# Substitutions in a nanobody against an HPr family protein

A helical valine sits at the centre of this binding site, surrounded by the binder's aromatic and aliphatic side chains. It belongs to the target, an HPr family phosphocarrier protein from unclassified Oscillospiraceae. The binder is a 123-residue nanobody, numbered sequentially rather than by an antibody scheme. All structures and binding effects here are computed, not measured.

Target sequence: MEMKIRLATVQDAAMFVTKMENIAGDADLKLGSRTVDAKSLIGVLQLGVGQETVLDIHSDQEGERMKDVLKAYIV

Starting nanobody: QVQLQESGGGLVQPGGSLRLSCAASGDFSSVSYVGWYRQAPGHQRELVAVKDNGAFTPYTESVKGRFTISRDNARKMVYLQMNSLKPEDTAVYYCNAVRISRRGGRYEVDDYWGQGTQVTVSS

This is the structural model for those sequences.
Amino acid sequence: MEMKIRLATVQDAAMFVTKMENIAGDADLKLGSRTVDAKSLIGVLQLGVGQETVLDIHSDQEGERMKDVLKAYIV
Amino acid sequence: QVQLQESGGGLVQPGGSLRLSCAASGDFSSVSYVGWYRQAPGHQRELVAVKDNGAFTPYTESVKGRFTISRDNARKMVYLQMNSLKPEDTAVYYCNAVRISRRGGRYEVDDYWGQGTQVTVSS
């Protein structure tokens, strides 16, 4: 399941990663051709704080559950 | 609790340099990430640079090669060396500190900001 998100600050990125650590399975954060592990704070910070990115939660069940959890970041 | 105070802003000509300082008070040793953000009138606050306690130092693309973030834990200082300044670097610059901690078996994230220092790049 894919959704468009924006993480404006390091705090937003850290809170996002904390929430992502609670999902089962893999999730990726993508910007253009670059892909990082959405559960890695260093990876998320390297990708680009402040950029509109695509979150790919590999489990559709987890992705559906996370829509409300991630609501503040969804653009 | 961490308190941050920026200094070193001012008026500078294009091509000039400035060094911003951020003095921290309180429990700075537990801070996981420090950073600099900037906000120009009519724009969103944007990340300029972030640094951990090691070699991790990502920069926004527009400042790479011109700006350098550094951290001195012993003096509780964060710095931003700004070289080759351009008019588009004109903004209020904010120091930021982020602490990630564990309380009651949960991760908690604490976010601290300074009041900002004005940098103006104009001929």
């Amino acid at each position: 399941m894919e959704m468009k998100i924006r993480l404006a600050t390091v705090q937003d990125a850290a809170m996002f990663v904390t929430k992502m650590e609670n999902i089962a399975g893999d999730a990726d954060l993508k910007l253009g051709s670059r892909t990082v592990d959405a559960k890695s704070l260093i990876g998320v910070l390297q990708l680009g704080v402040g950029q509109e990115t695509v979150l790919d939660i590999h489990s559709d069940q987890e992705g559906e559950r996370m829509k409300d959890v991630l609501k503040a970041y969804i653009v | 609790q961490v308190q941050l105070q920026e200094s070193g802003g001012g008026l500078v000509q294009p091509g000039g340099s400035l060094r911003l300082s951020c003095a921290a008070s309180g429990d700075f040793s537990s801070v996981s990430y420090v950073g600099w953000y900037r906000q120009a009138p009519g724009h969103q606050r944007e990340l300029v640079a972030v640094k951990d306690n090691g070699a991790f130092t990502p920069y926004t693309e527009s400042v790479k090669g011109r700006f350098t973030i550094s951290r001195d834990n012993a003096r509780k200082m964060v710095y931003l060396q700004m070289n080759s300044l351009k008019p588009e670097d004109t903004a209020v610059y904010y120091c930021n500190a982020v602490r990630i901690s564990r309380r009651g078996g949960r991760y908690e994230v604490d976010d601290y900001w300074g009041q900002g220092t004005q940098v103006t790049v104009s001929s």

That valine is target Val10. Every substitution is in the binder, and each mutant is built on and compared with the running best, initially the starting nanobody.

## Leucine in place of Val50, lysine in place of Tyr107, glutamine in place of Asp111

Val50 in CDR2 rests against target Val10. In CDR3, Tyr107 grazes target Thr18 and Glu21, and Asp111 meets target Gln11. Would these substitutions make a better binder?

Probably not; the mutant looks far worse and has no reliable modelled placement. Leucine may crowd target Val10, but the three effects cannot be separated.

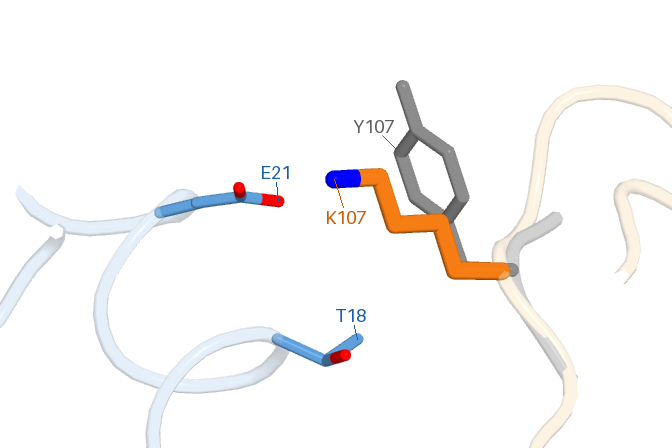
Lysine in place of Tyr107 near target Thr18 and Glu21, overlaid on the earlier pose, with the old side chain gray, the new one orange and target residues blue. Dashes in these pictures mark polar contacts in a single prediction; the text counts only contacts that most of the models share.

## Aspartate in place of Tyr33, proline in place of Ile100

Tyr33 in CDR1 covers target Val10, Leu41 and Leu45, while Ile100 in CDR3 contacts target Ala14. Should you expect binding to stay intact or change?

Expect a large change for the worse. No convincing complex emerges. Burying a carboxylate among hydrophobic residues is probably costly, and proline may also distort CDR3.

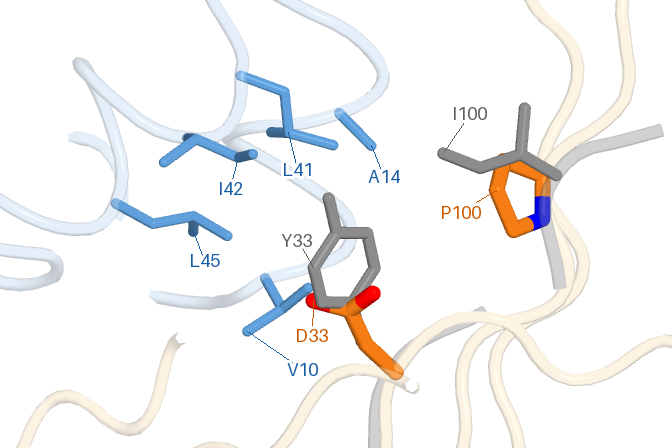
Aspartate in place of Tyr33 and proline in place of Ile100, overlaid on the earlier pose near target Val10, Ala14, Leu41, Ile42 and Leu45.

## Isoleucine in place of Tyr33, leucine in place of Val109

Tyr33 lies on the hydrophobic patch around target Leu45, and Val109 in CDR3 nestles against target Gln11, Ala14 and Met15. Is predicted binding increased, decreased or unchanged?

Sharply decreased, with no dependable pose. Both new residues are hydrophobic, so shape may matter: isoleucine lacks the flat ring, and leucine reaches farther than valine. Either could be responsible.

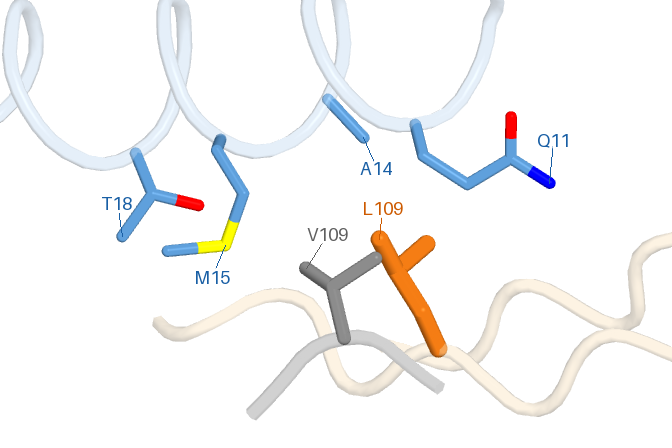
Leucine in place of Val109, with target Gln11, Ala14, Met15 and Thr18.

## Valine in place of Glu108, glutamine in place of Val109, tyrosine in place of Asp110

Of these CDR3 neighbours, only Val109 touches the target consistently, at Gln11, Ala14 and Met15. Does this mutant favour binding or disfavour it?

The prediction strongly disfavours it, and its position on the target is unresolved. A longer, polar glutamine may fit poorly in valine's niche, though losing the flanking acids could also alter the loop.

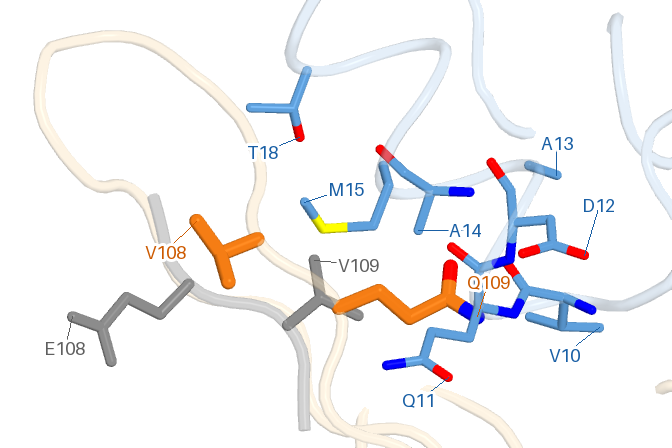
Glutamine in place of Val109 and valine in place of Glu108, overlaid on the earlier pose beside target residues Val10 through Met15 and Thr18.

## Lysine in place of Asp111

Asp111 sits against target Gln11. Would lysine here improve the binder?

Probably not; it looks worse, and no trustworthy pose is found. A long, positively charged side chain may be hard to accommodate beside target Gln11.

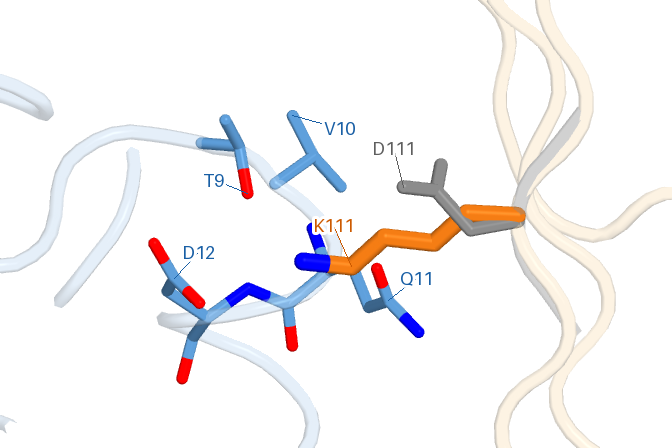
Lysine in place of Asp111, overlaid on the earlier pose near target Thr9, Val10, Gln11 and Asp12.

## Phenylalanine in place of Tyr33

Tyr33 touches target Val10, Leu41 and Leu45. Should removing its hydroxyl leave binding intact or change it?

Predicted binding stays essentially intact. Phe33 keeps target Val10 and Leu45 but loses Leu41, suggesting that the ring does most of the work. The starting nanobody remains the running best.

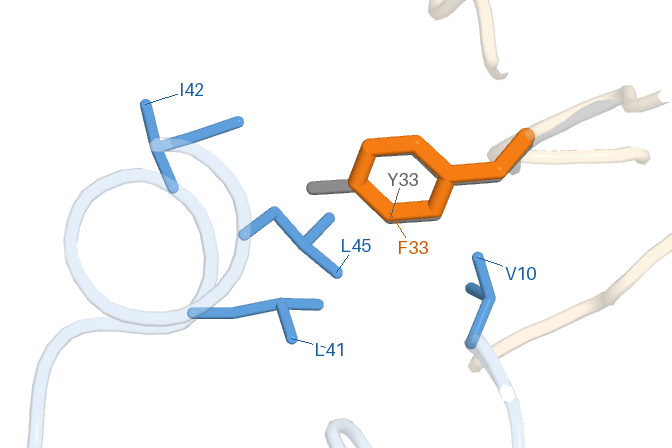
Phenylalanine in place of Tyr33, with target Val10, Leu41, Ile42 and Leu45.

## Glycine in place of Arg106, alanine in place of Asp111

In CDR3, Arg106 has no stable contact with the target, while Asp111 meets target Gln11. Does predicted binding rise, fall or hold?

It rises, and this mutant becomes the running best. Ala111 still meets target Gln11, and Gly106 brushes target Thr18 and Glu21, although Val109 loses target Met15. Glycine may let the loop settle closer, or small, neutral alanine may fit better; neither is tested alone.

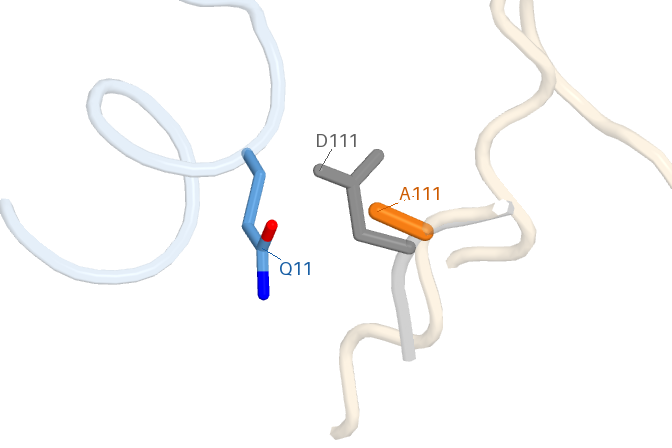
Alanine in place of Asp111, with target Gln11.

## Leucine in place of Ile100

In the running best, Ile100 contacts target Ala14 and Leu41. Does its isomer favour or disfavour binding?

The prediction favours it, and leucine is carried forward. Yet Leu100 only skims those two residues, Tyr107 loses target Val17, and Val109 loses target Ala14. The contacts do not explain the gain.

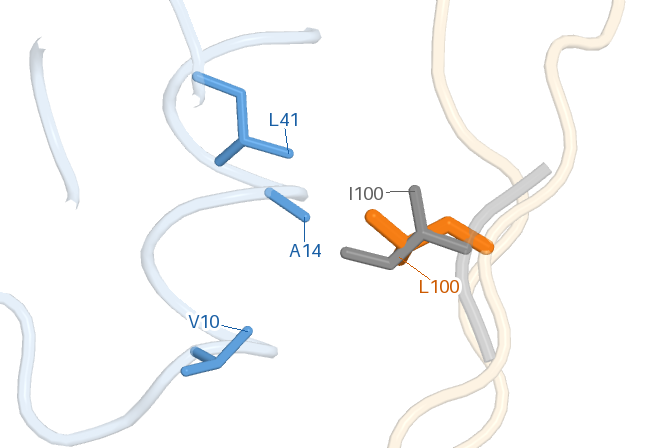
Leucine in place of Ile100, with target Val10, Ala14 and Leu41.

## Valine in place of Ala55, valine in place of Ser101, arginine in place of Gly105

Ala55 in CDR2 and Ser101 in CDR3 make no lasting target contact, and Gly105 in CDR3 lightly touches target Thr18 and Glu21. Would this mutant be a better binder?

Probably, yes, and all three substitutions join the running best. Arg105 hydrogen-bonds to the backbone of target Glu21. Val98 gains target Gln11, and Val109 regains target Ala14 and Met15. The new bond may steady CDR3, but the two new valines could help indirectly despite making no steady contact.

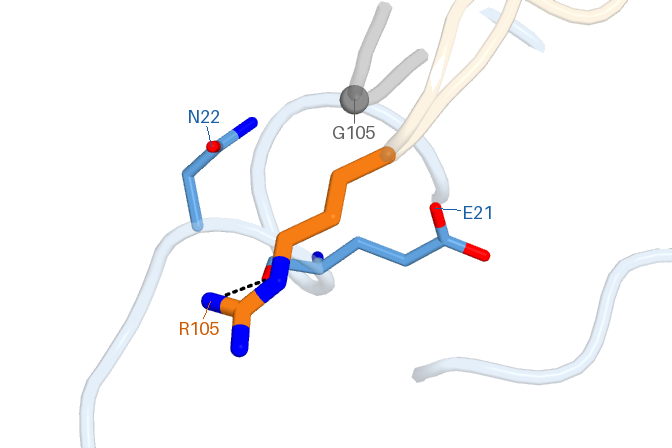
Arginine in place of Gly105, with target Glu21 and Asn22.

## Aspartate in place of Arg102

Arg102 in CDR3 now forms a salt bridge with target Glu21. Should you expect aspartate to preserve binding or change it?

Expect a change, much for the worse. The binder adopts a different pose, in which Asp102 has no steady partner. Reversing the charge probably turns attraction to target Glu21 into repulsion.

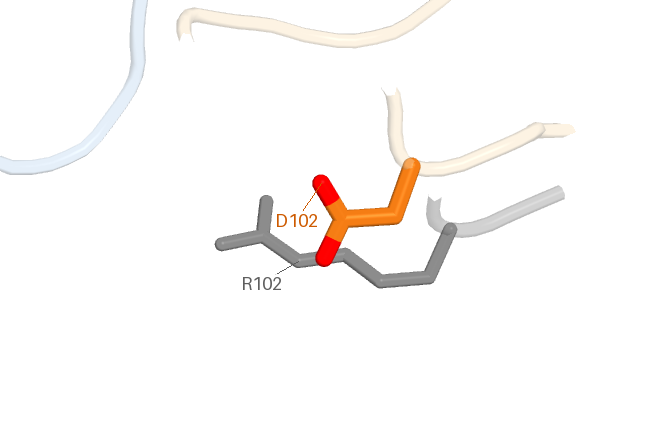
Aspartate in place of Arg102, with the old binder overlaid on the new pose and no target residue close enough to draw.

## Histidine in place of Asn96

Asn96, at the base of CDR3, just reaches target Gln11. Is predicted binding increased, decreased or unchanged by histidine?

Decreased. His96 only grazes target Thr9 and Gln11, and Arg105 loses its hydrogen bond to the backbone of target Glu21. The bulkier ring may shift the loop from its base.

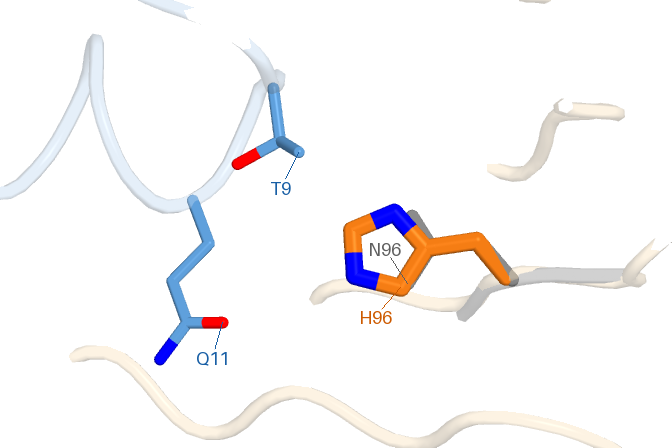
Histidine in place of Asn96, with target Thr9 and Gln11.

## Aspartate in place of Gly106, lysine in place of Ala111

The backbone of Gly106 hydrogen-bonds to target Glu21, and Ala111 lies against target Gln11. Does this pair favour binding or disfavour it?

It is predicted to disfavour binding heavily, and no credible pose remains. Aspartate would bring negative charge near target Glu21, and lysine at 111 has already fared poorly alone, so both may contribute.

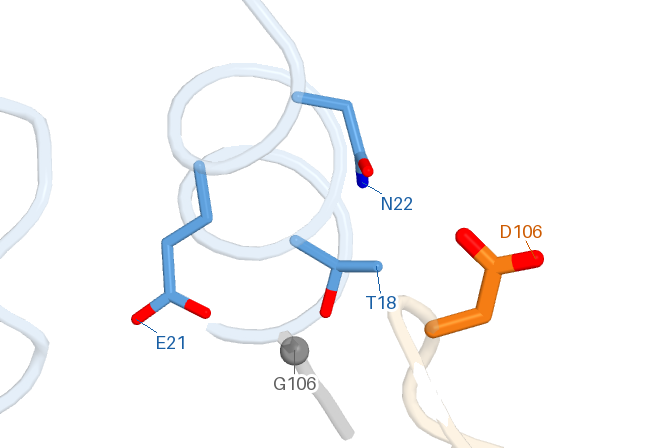
Aspartate in place of Gly106, overlaid on the earlier pose near target Thr18, Glu21 and Asn22.

## Asparagine in place of Gly106, lysine in place of Val109

Gly106 bonds through its backbone to target Glu21, while Val109 fits against target Gln11, Ala14 and Met15. Would these substitutions improve the binder?

Probably not; the mutant looks far worse and cannot be placed reliably. Lysine puts a long, charged chain in a largely nonpolar niche, and asparagine may restrict a turn that glycine allows.

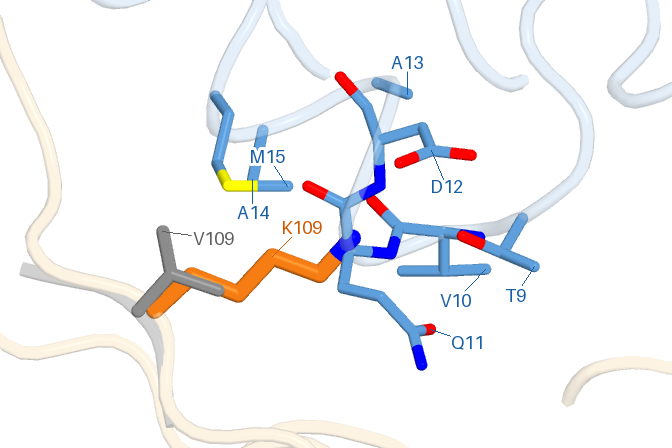
Lysine in place of Val109, overlaid on the earlier pose beside target residues Thr9 through Met15.

## Arginine in place of Tyr33, asparagine in place of Tyr107

Tyr33 contacts target Val10 and Leu45. Tyr107 leans on target Leu41, and its backbone hydrogen-bonds to target Thr18. Should binding stay intact or change?

The prediction changes greatly for the worse, and the binder shifts to another pose. Arg33 lies against target Leu41 and Ile42, while Asn107 hydrogen-bonds to target Asp37 and, through backbone, to target Asp26 and Lys39. These bonds apparently cannot make up for losing two rings from a hydrophobic surface.

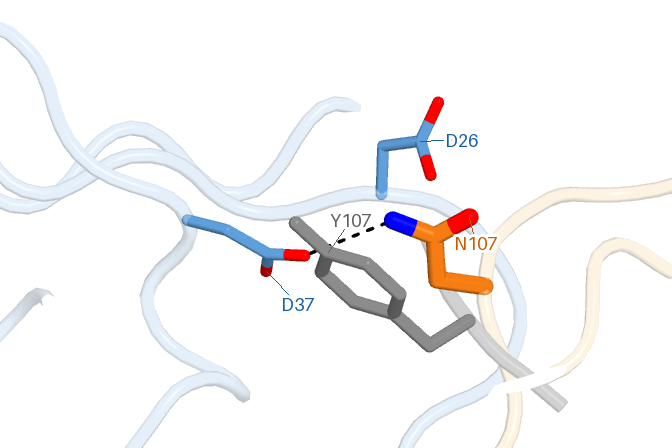
Asparagine in place of Tyr107 near target Asp26 and Asp37, with the old binder overlaid on the new pose.

## Lysine in place of Tyr33, tyrosine in place of Phe56, proline in place of Val109

Tyr33 covers target Val10 and Leu45, Phe56 in CDR2 meets target Leu45 and Gln46, and Val109 touches target Gln11, Ala14 and Met15. Does predicted binding rise, fall or hold?

It falls steeply, leaving the pose uncertain. Charge on the hydrophobic patch and proline in CDR3 are both plausible causes, and the effect of the added hydroxyl at 56 is unknown.

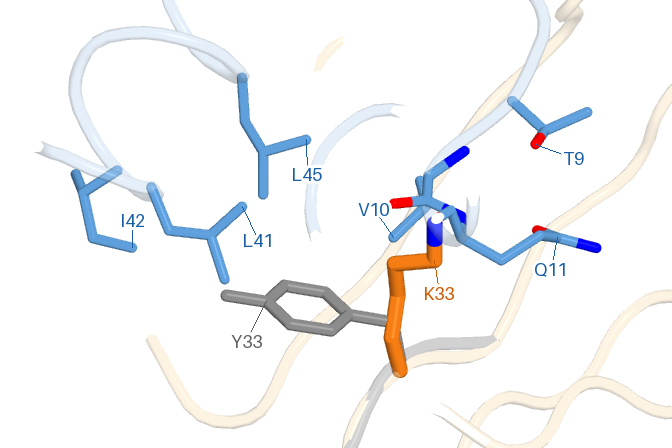
Lysine in place of Tyr33, overlaid on the earlier pose near target Thr9, Val10, Gln11, Leu41, Ile42 and Leu45.

## Phenylalanine in place of Tyr33, isoleucine in place of Pro58

Tyr33 rests on target Val10 and Leu45, while Pro58 in CDR2 has no consistent target contact. Does this pair favour or disfavour binding?

The prediction favours it, and the mutant becomes the running best. Phe33 keeps both contacts, Ile58 reaches target Leu45, and Phe56 gains target Ile42. Since phenylalanine alone changed little earlier, isoleucine plausibly helps by extending the hydrophobic cover, though it is never tested alone.

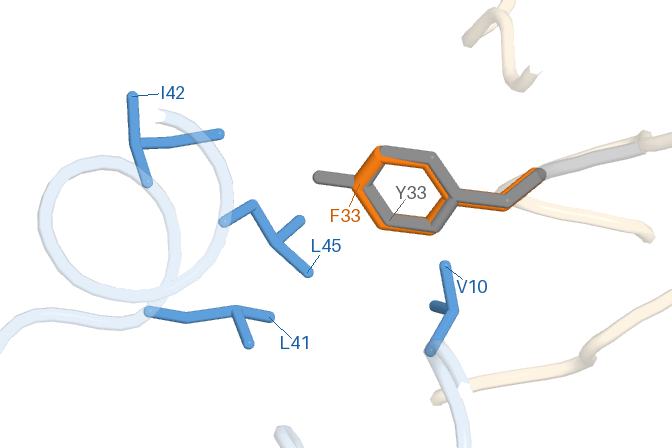
Phenylalanine in place of Tyr33, with target Val10, Leu41, Ile42 and Leu45.

## The overall best

This last mutant is predicted to bind far better than the starting nanobody, with a confidently modelled interface. It carries Phe33, Val55, Ile58, Leu100, Val101, Arg105, Gly106 and Ala111.

Final nanobody: QVQLQESGGGLVQPGGSLRLSCAASGDFSSVSFVGWYRQAPGHQRELVAVKDNGVFTIYTESVKGRFTISRDNARKMVYLQMNSLKPEDTAVYYCNAVRLVRRGRGYEVDAYWGQGTQVTVSS

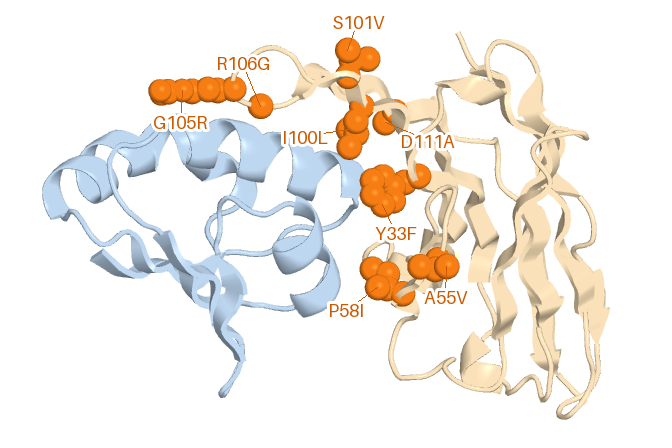
The whole final complex, with the target pale blue, the binder pale orange and side chains that differ from the start as orange spheres.

## What this target wants from a binder

The predictions favour hydrophobic cover over target Val10, Leu41, Ile42 and Leu45: an aromatic ring at binder position 33, supported by Val50, Phe56, Ile58, Val98 and Tyr107. Along target Gln11, Ala14 and Met15, they favour compact nonpolar residues, Val109 and Ala111, with leucine at 100.

Near target Glu21, they favour Arg102 for its salt bridge, and the best design pairs it with Arg105 and a flexible Gly106. The framework contacts are never varied: binder Tyr37 and Trp113 meet target Thr9, Gln44 bonds to target Arg6, and Leu47 touches target Val49.

The predictions argue against aspartate at binder position 102, lysine at 111 and histidine at 96. Every mutant that removes the ring at 33 or replaces Val109 also fares far worse, although always alongside other substitutions.